Side-chain requirements of a nanobody against a bacterial HxlR-type domain

A phenylalanine stands on a helix of the target, a bacterial HTH hxlR-type domain-containing protein, and offers its aromatic ring to an approaching binder. Around it lie several arginines, a pair of aliphatic side chains on strands, and a proline-rich loop. The binder examined here is a nanobody of 112 residues. All structures and outcomes are computed rather than measured, and each change in binding reflects how a predictive model rates that variant's interface.

Target sequence: MKNNLIQYERCATIEKIQKILGGKWKIEILYYLSLRTWRFGELQRQIGDITQSTLTKQLRELETDGFVSRYIYQEIPPKVEYSLTDLGKSFVPILQQMKQWGKENLPHDDNK

Starting nanobody: EVQLVESGGGLVQAGGSLRLSCVASGIDLSIEENAWYRQPPGNERDWVATIYDDRTFYADSVKGRFTVSRDNAKNTLYLQMNSLEPEDTATYYCWDEASDIWGQGTLVTVSS

Folding the sequences together gives this model.
Amino acid sequence: MKNNLIQYERCATIEKIQKILGGKWKIEILYYLSLRTWRFGELQRQIGDITQSTLTKQLRELETDGFVSRYIYQEIPPKVEYSLTDLGKSFVPILQQMKQWGKENLPHDDNK
Amino acid sequence: EVQLVESGGGLVQAGGSLRLSCVASGIDLSIEENAWYRQPPGNERDWVATIYDDRTFYADSVKGRFTVSRDNAKNTLYLQMNSLEPEDTATYYCWDEASDIWGQGTLVTVSS
Repeated sequence: MKNNLIQYERCATIEKIQKILGGKWKIEILYYLSLRTWRFGELQRQIGDITQSTLTKQLRELETDGFVSRYIYQEIPPKVEYSLTDLGKSFVPILQQMKQWGKENLPHDDNK
Repeated sequence: EVQLVESGGGLVQAGGSLRLSCVASGIDLSIEENAWYRQPPGNERDWVATIYDDRTFYADSVKGRFTVSRDNAKNTLYLQMNSLEPEDTATYYCWDEASDIWGQGTLVTVSS
């Protein structure tokens, strides 16, 4: 006969990771920021189908969570760019593993 | 259609004040980077002021006299110009970094 399911204690670490990465675009934002620094408009155009308000919100959330920082270059006129923090950079190896796993296990559809 | 439309320019005596407006359509002015530039007659376009988020930056020539601000509810960027001098005579342009769009300009003439 079927046994009663054992309920596991909720994993606080996984819950926190999900809250941090739960935005629709956050993985992709972190990926592009791992390649170089970006101005807001450049990043929005690179992603393509993200709205300005959504990019603003998700960059702010990533900044609040300590993964992304804004940097103001002291030049005339000033220039604002986004980059990964040290915490954000520490996540890059995990992103690379996720990318590799996807290449190996997810469909290779040419309409991508 | 994406547009920035400046208004509020005109003729003013030295020591006077003007408030320029830049109304955006087709895009949302973000709390990201927007700026005012000016082009004096026969000269190159010069940076005047930048706002990003809640931070503001000014060219030395206007610091203390000009204030840049945004009203997100009206999708409008402002430039409050006080203590105007004849050297402030120029066509003033607004710029949105996210879309890389400029307005058509509004002329400010400051007479002695």

Residues are numbered sequentially along each chain, without an antibody numbering scheme. In the starting model, the binder's CDR1 lies against the target's F40, Q52 and T56, while CDR2 and framework W47 cover the strands and the I76–P78 loop. CDR3 meets the target's R39, F40 and R45. Each step mutates the best design so far and is compared with it.

The first step is E32N in CDR1, with which the binder is expected to bind about as tightly. The glutamate rests against the target's F40 and hydrogen bonds to Y82, whereas the shorter, neutral asparagine only grazes F40, Q52 and T56. The glutamate's contacts therefore appear to contribute little in this setting. The starting design is retained.

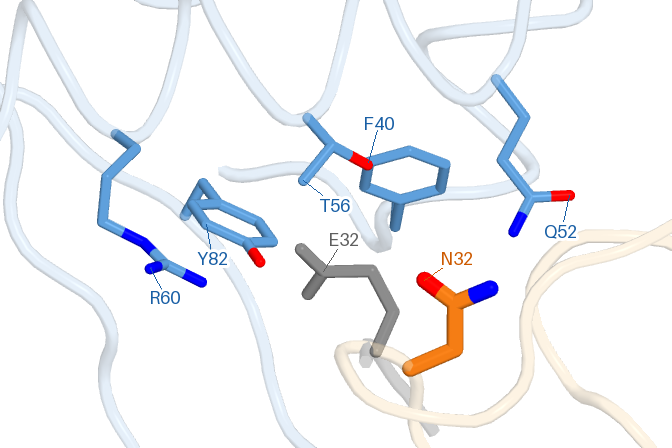
E32N beside the target's F40, Q52 and Y82, with the old side chain in gray, the new one in orange and target residues in blue. Here and below, any dashes link polar atoms that lie close in one sampled model; the text follows the consensus of the predictions, so the two can differ.

D28G, also in CDR1, seems not to matter for predicted binding. The aspartate holds the target's Q52 through a backbone hydrogen bond, and the glycine instead bonds to the backbone of the target's S53. The binder's S30 and E32 gain hydrogen bonds to the target's T56, while I31 loses its packing there. These exchanges apparently balance, and the mutation is not kept.

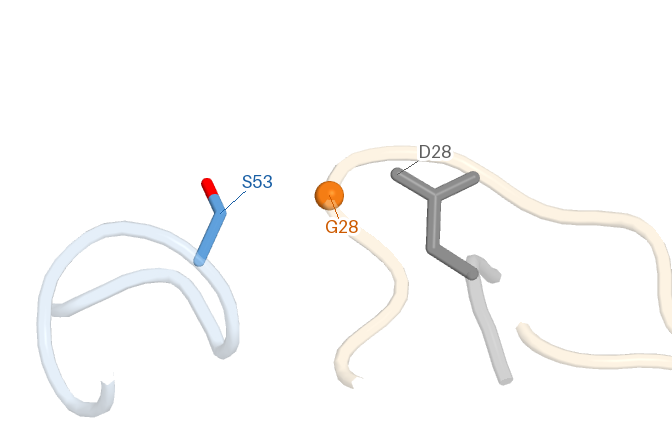
D28G near the target's S53, with the old binder laid onto the new pose.

In silico, A98M in CDR3 should lower affinity. The alanine sits against the target's F40 while its backbone hydrogen bonds to R45. With methionine, the model cannot place the binder with confidence. A plausible inference is that the space beside the ring is too small for a long side chain. Alanine stays.

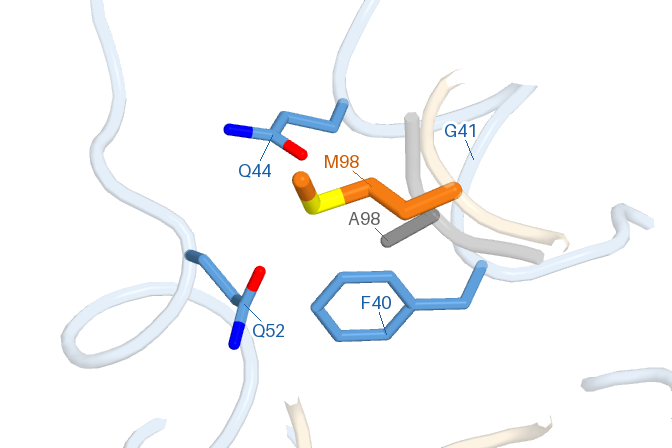
A98M among the target's F40, G41, Q44 and Q52.

With S30I in CDR1, R55I in CDR2 and A98P in CDR3 together, the binder is expected to bind more tightly. Proline keeps the alanine's contacts with the target's F40 and R45 and also reaches Q52, and its compact ring may stiffen the loop. I30 gives up the serine's hydrogen bond to Q52, and I55 only brushes the target's I72, against which the arginine packs. Elsewhere, the binder's E32 and Y52 gain hydrogen bonds to the target's T56 and Y82 respectively, and E33 settles against K79. No mutation can be credited alone, and all three are carried forward.

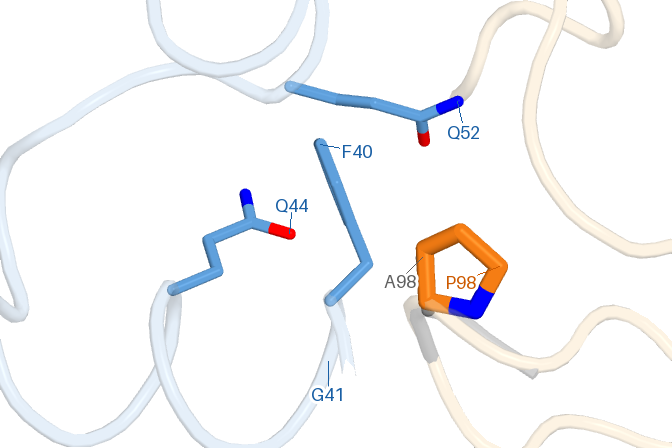
A98P with the target's F40, G41, Q44 and Q52.

The next step, Y52V in CDR2, seems to help predicted binding. The tyrosine lies across the target's R70, I72 and V80 and hydrogen bonds to R70 and Y82. Valine keeps only the nonpolar contacts with I72 and V80. The binder's E32 now forms a salt bridge with R70, and I30 packs against the target's F40 and Q52. In exchange, E32 loses the target's T56, P98 loses Q52, and E97 loses its salt bridge with R39. Removing the bulky ring probably lets CDR1 settle and opens R70 to the glutamate. V52 joins the best design so far.

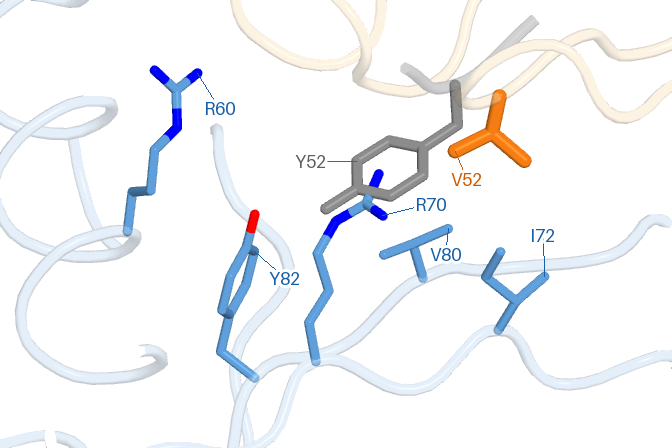
Y52V beside the target's R70, I72, V80 and Y82.

In silico, S99P in CDR3 should lower affinity sharply. The serine makes only a glancing contact with the target's R45, yet the proline variant has no reliable pose. The contacts do not explain this, although a second consecutive proline may force an unsuitable backbone shape on the loop. Serine is retained.

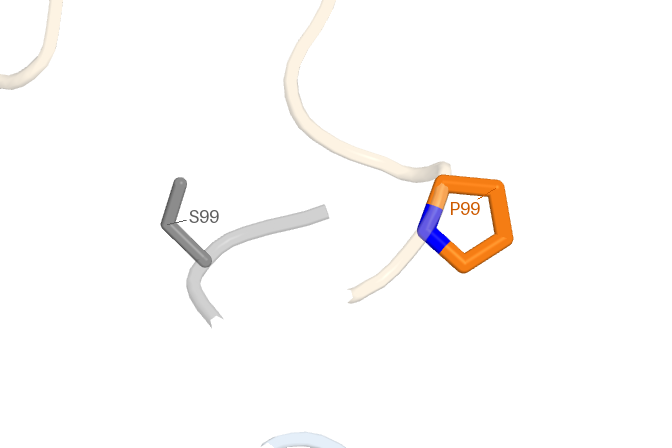
S99P, with the variant laid onto the earlier design's pose.

With E32G, the binder is expected to bind far less tightly. By this stage the glutamate packs against the target's F40 and Y82, hydrogen bonds to Y82 and pairs with R70. Glycine can supply none of these side-chain contacts, and no confident placement emerges. The contrast with E32N suggests that the position has gained importance since acquiring its salt bridge, though the replacements also differ. E32 stays.

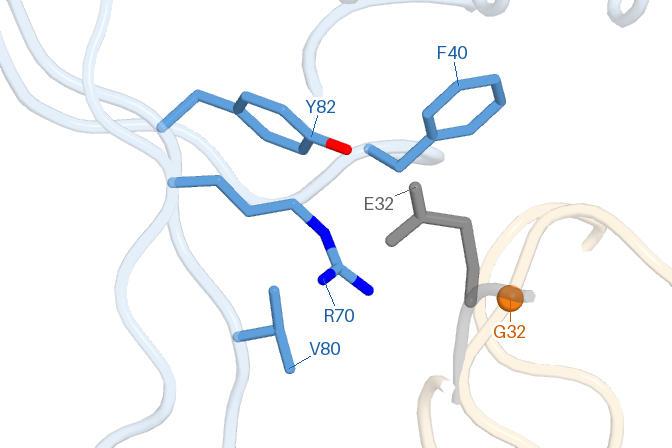
E32G near the target's F40, R70 and Y82, with the variant laid onto the earlier design's pose.

P98F seems to hurt predicted binding severely. The proline fits against the target's F40 and keeps the backbone bond to R45, whereas phenylalanine leaves the pose uncertain. An aromatic partner might look well suited to F40, but this result and A98M together suggest that there is room only for a compact residue. Proline is kept.

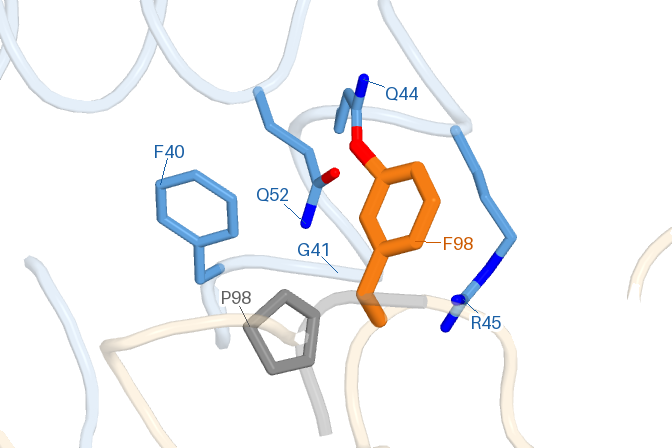
P98F among the target's F40, G41, Q44, R45 and Q52.

In silico, E32L should lower affinity greatly. Leucine packs against the target's F40 and Q52 but cannot reproduce the glutamate's bonds to R70 and Y82. The binder's I30 also loses F40 and Q52, and E33 loses K79, although E97 regains its salt bridge with R39. Nonpolar bulk thus appears a poor substitute for the carboxylate in this arrangement, and the mutation is discarded.

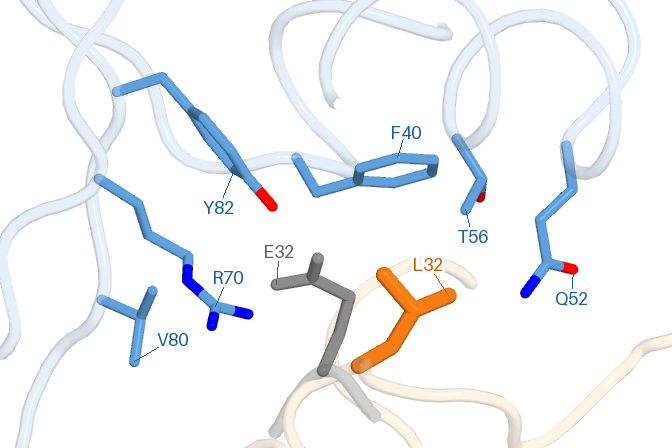
E32L with the target's F40, Q52, R70 and Y82.

With I31N in CDR1, the binder is expected to bind more tightly. Both residues make the same backbone hydrogen bond to the target's R70, so the contacts do not account for the gain. A small polar side chain may simply suit a position that has no packing partner here. N31 is carried forward.

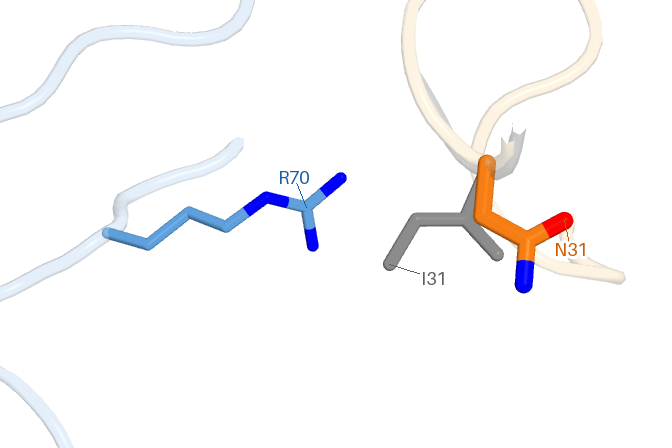
I31N beside the target's R70.

The combination of E32D in CDR1 with V52K and D53S in CDR2 seems very damaging to predicted binding. The model finds no dependable pose. Aspartate shortens the reach of one acid that pairs with the target's R70, and serine removes the other. Lysine brings a positive charge to the target's nonpolar I72 and V80, close to that arginine. Any of these could be responsible, and none is kept.

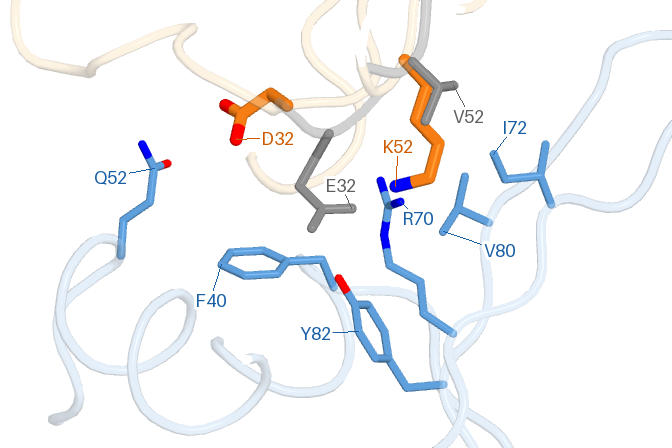
E32D and V52K near the target's F40, R70, I72 and V80, with the variant laid onto the earlier design's pose.

In silico, I30T, E33G and V52I together should lower affinity greatly. In CDR1, threonine keeps the target's Q52 but loses F40. Glycine gives up all that E33 provides: a salt bridge with the target's R39, packing against K79 and V80, and a hydrogen bond to the V80 backbone. I52 retains the target's I72 and V80 and adds P78, while the binder's E97 trades its bond to the G41 backbone for a salt bridge with R39. The CDR1 losses are a likely cause, but the effects cannot be separated. The best design so far is unchanged.

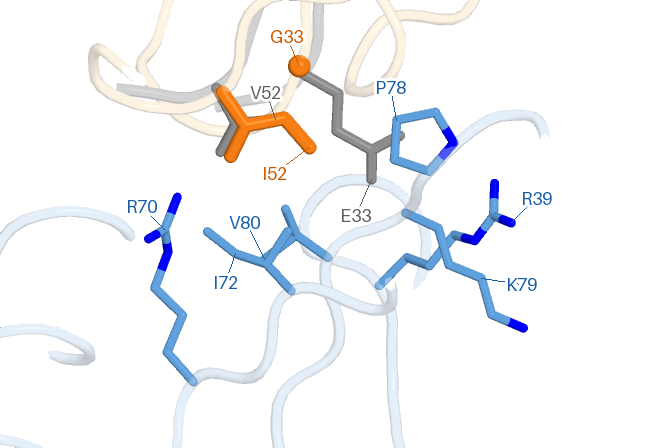
V52I and E33G with the target's R39, I72, P78, K79 and V80.

With E33L, V52Y and F57L, the binder is expected to bind much less tightly. No pose is predicted with confidence. Leucine at position 33 cannot pair with the target's R39, and tyrosine restores the bulk whose removal was favorable earlier. In CDR2, a smaller leucine replaces the ring that covers the target's I72, Q74 and P78. The share of each is unknown, and all three are set aside.

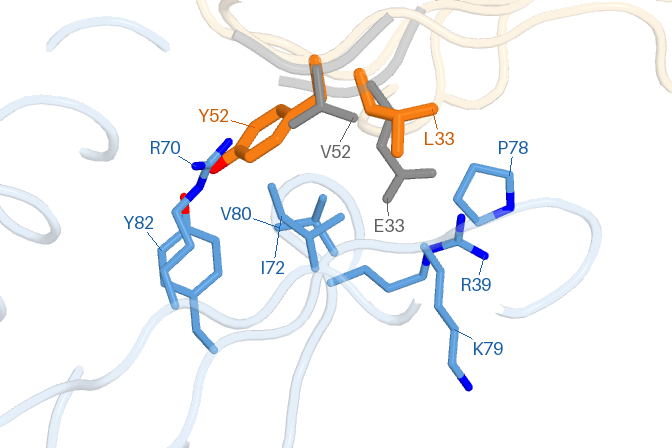
E33L and V52Y near the target's R39, R70, I72 and V80, with the variant laid onto the earlier design's pose.

I30Q seems to hurt predicted binding badly. The isoleucine lies against the target's F40 and Q52, whereas glutamine finds no stable partner. The binder's E32 also leaves the target's R70 and Y82 for a hydrogen bond to T56, and E97 recovers its salt bridge with R39. Nonpolar packing at position 30 may therefore help hold E32 in place in this design. Isoleucine stays.

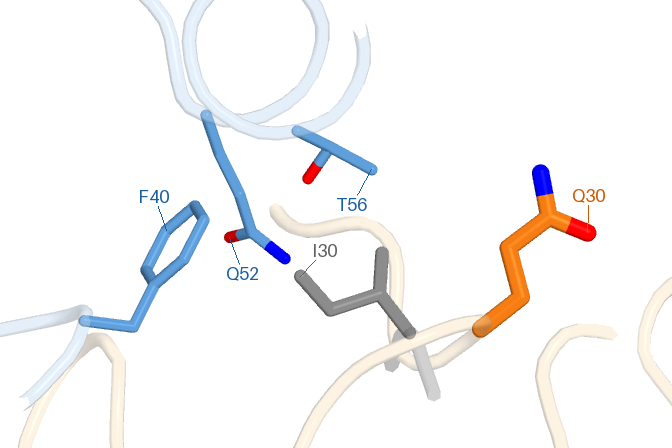
I30Q beside the target's F40, Q52 and T56.

In silico, D28T, N31D and P98A together should lower affinity markedly. Threonine loses the aspartate's backbone bond to the target's Q52, but alanine preserves the proline's contacts with F40 and R45. D31 keeps the backbone bond to the target's R70 and adds one to R60, and the binder's E32 and E97 gain salt bridges with R60 and R39 respectively. The contacts offer little explanation for so large a decline, and no single mutation can be blamed. None is adopted.

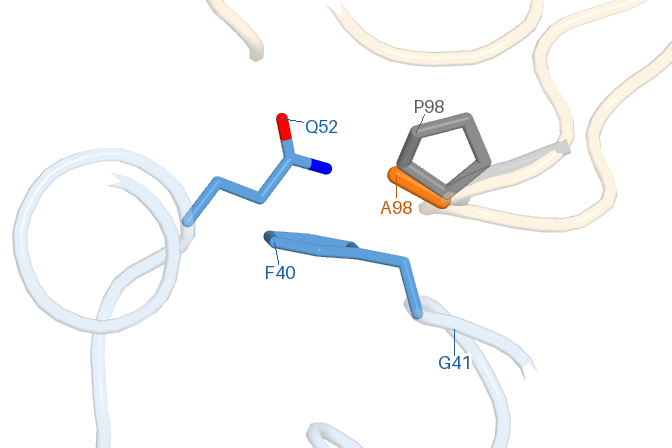
P98A with the target's F40, G41 and Q52.

With N31F, the binder is expected to bind less tightly. The backbone hydrogen bond to the target's R70 persists, and the ring finds nothing to pack against. The contacts again leave the result unexplained, but asparagine fares better than both isoleucine and phenylalanine, which suggests an exposed position suited to a polar residue. N31 remains.

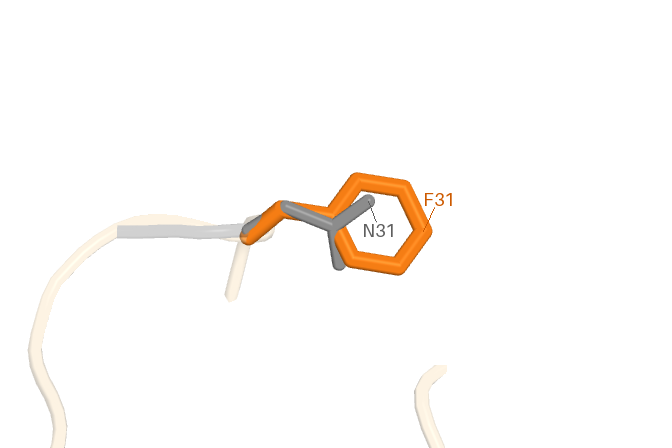
N31F, with no target residue close enough to be drawn.

D53N in CDR2 seems to hurt predicted binding severely. The aspartate forms a salt bridge with the target's R70, and with asparagine the binder can no longer be placed reliably. Because the two side chains are almost the same size, the negative charge is probably what matters. D53 is retained.

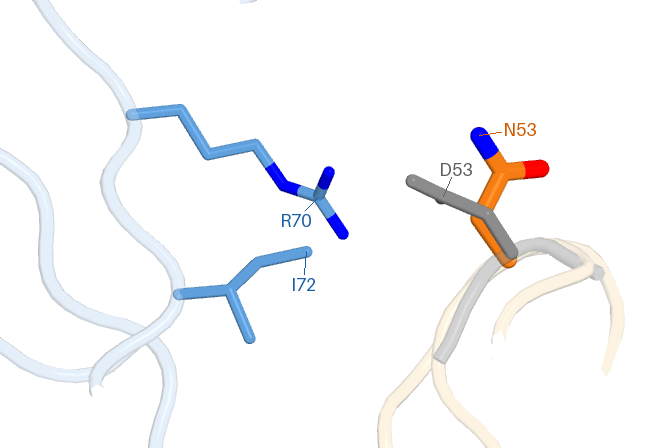
D53N near the target's R70 and I72, with the variant laid onto the earlier design's pose.

The best design overall carries S30I, I31N, Y52V, R55I and A98P. It is predicted to bind far better than the starting nanobody, although the modelled interface is only moderately confident.

Final nanobody: EVQLVESGGGLVQAGGSLRLSCVASGIDLINEENAWYRQPPGNERDWVATIVDDITFYADSVKGRFTVSRDNAKNTLYLQMNSLEPEDTATYYCWDEPSDIWGQGTLVTVSS

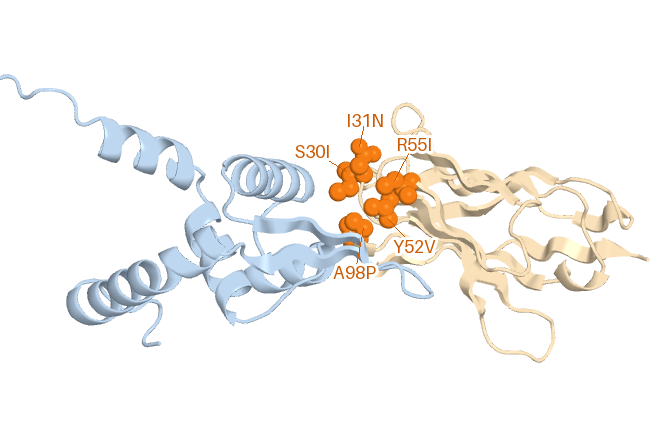
The final complex, with the target in pale blue, the binder in pale orange and the side chains that differ from the start as orange spheres.

The predictions favor a binder that meets the target's R70 with acidic side chains and surrounds F40 with closely fitting ones. D53 and E32 supply the acids, with E32 also engaging the target's Y82 and F40. Beside F40, the preference is for a branched nonpolar residue at binder position 30 and a compact one at 98. Valine is preferred to tyrosine at position 52, over the target's I72 and V80, and a small polar residue suits position 31. The binder's E33 pairs with the target's R39 and F57 covers I72 and P78, but both are mutated only in combinations, so their individual importance is uncertain. W47, T50 and E97 make contacts whose value is untested.

The predictions disfavor loss of charge at position 53, glycine or leucine at 32 once the R70 salt bridge has formed, glutamine at 30, large side chains at 98, phenylalanine at 31 and proline at 99. Extra contacts alone are a poor guide, since the salt bridge between the binder's E97 and the target's R39 returns in several variants that are predicted to bind far less tightly.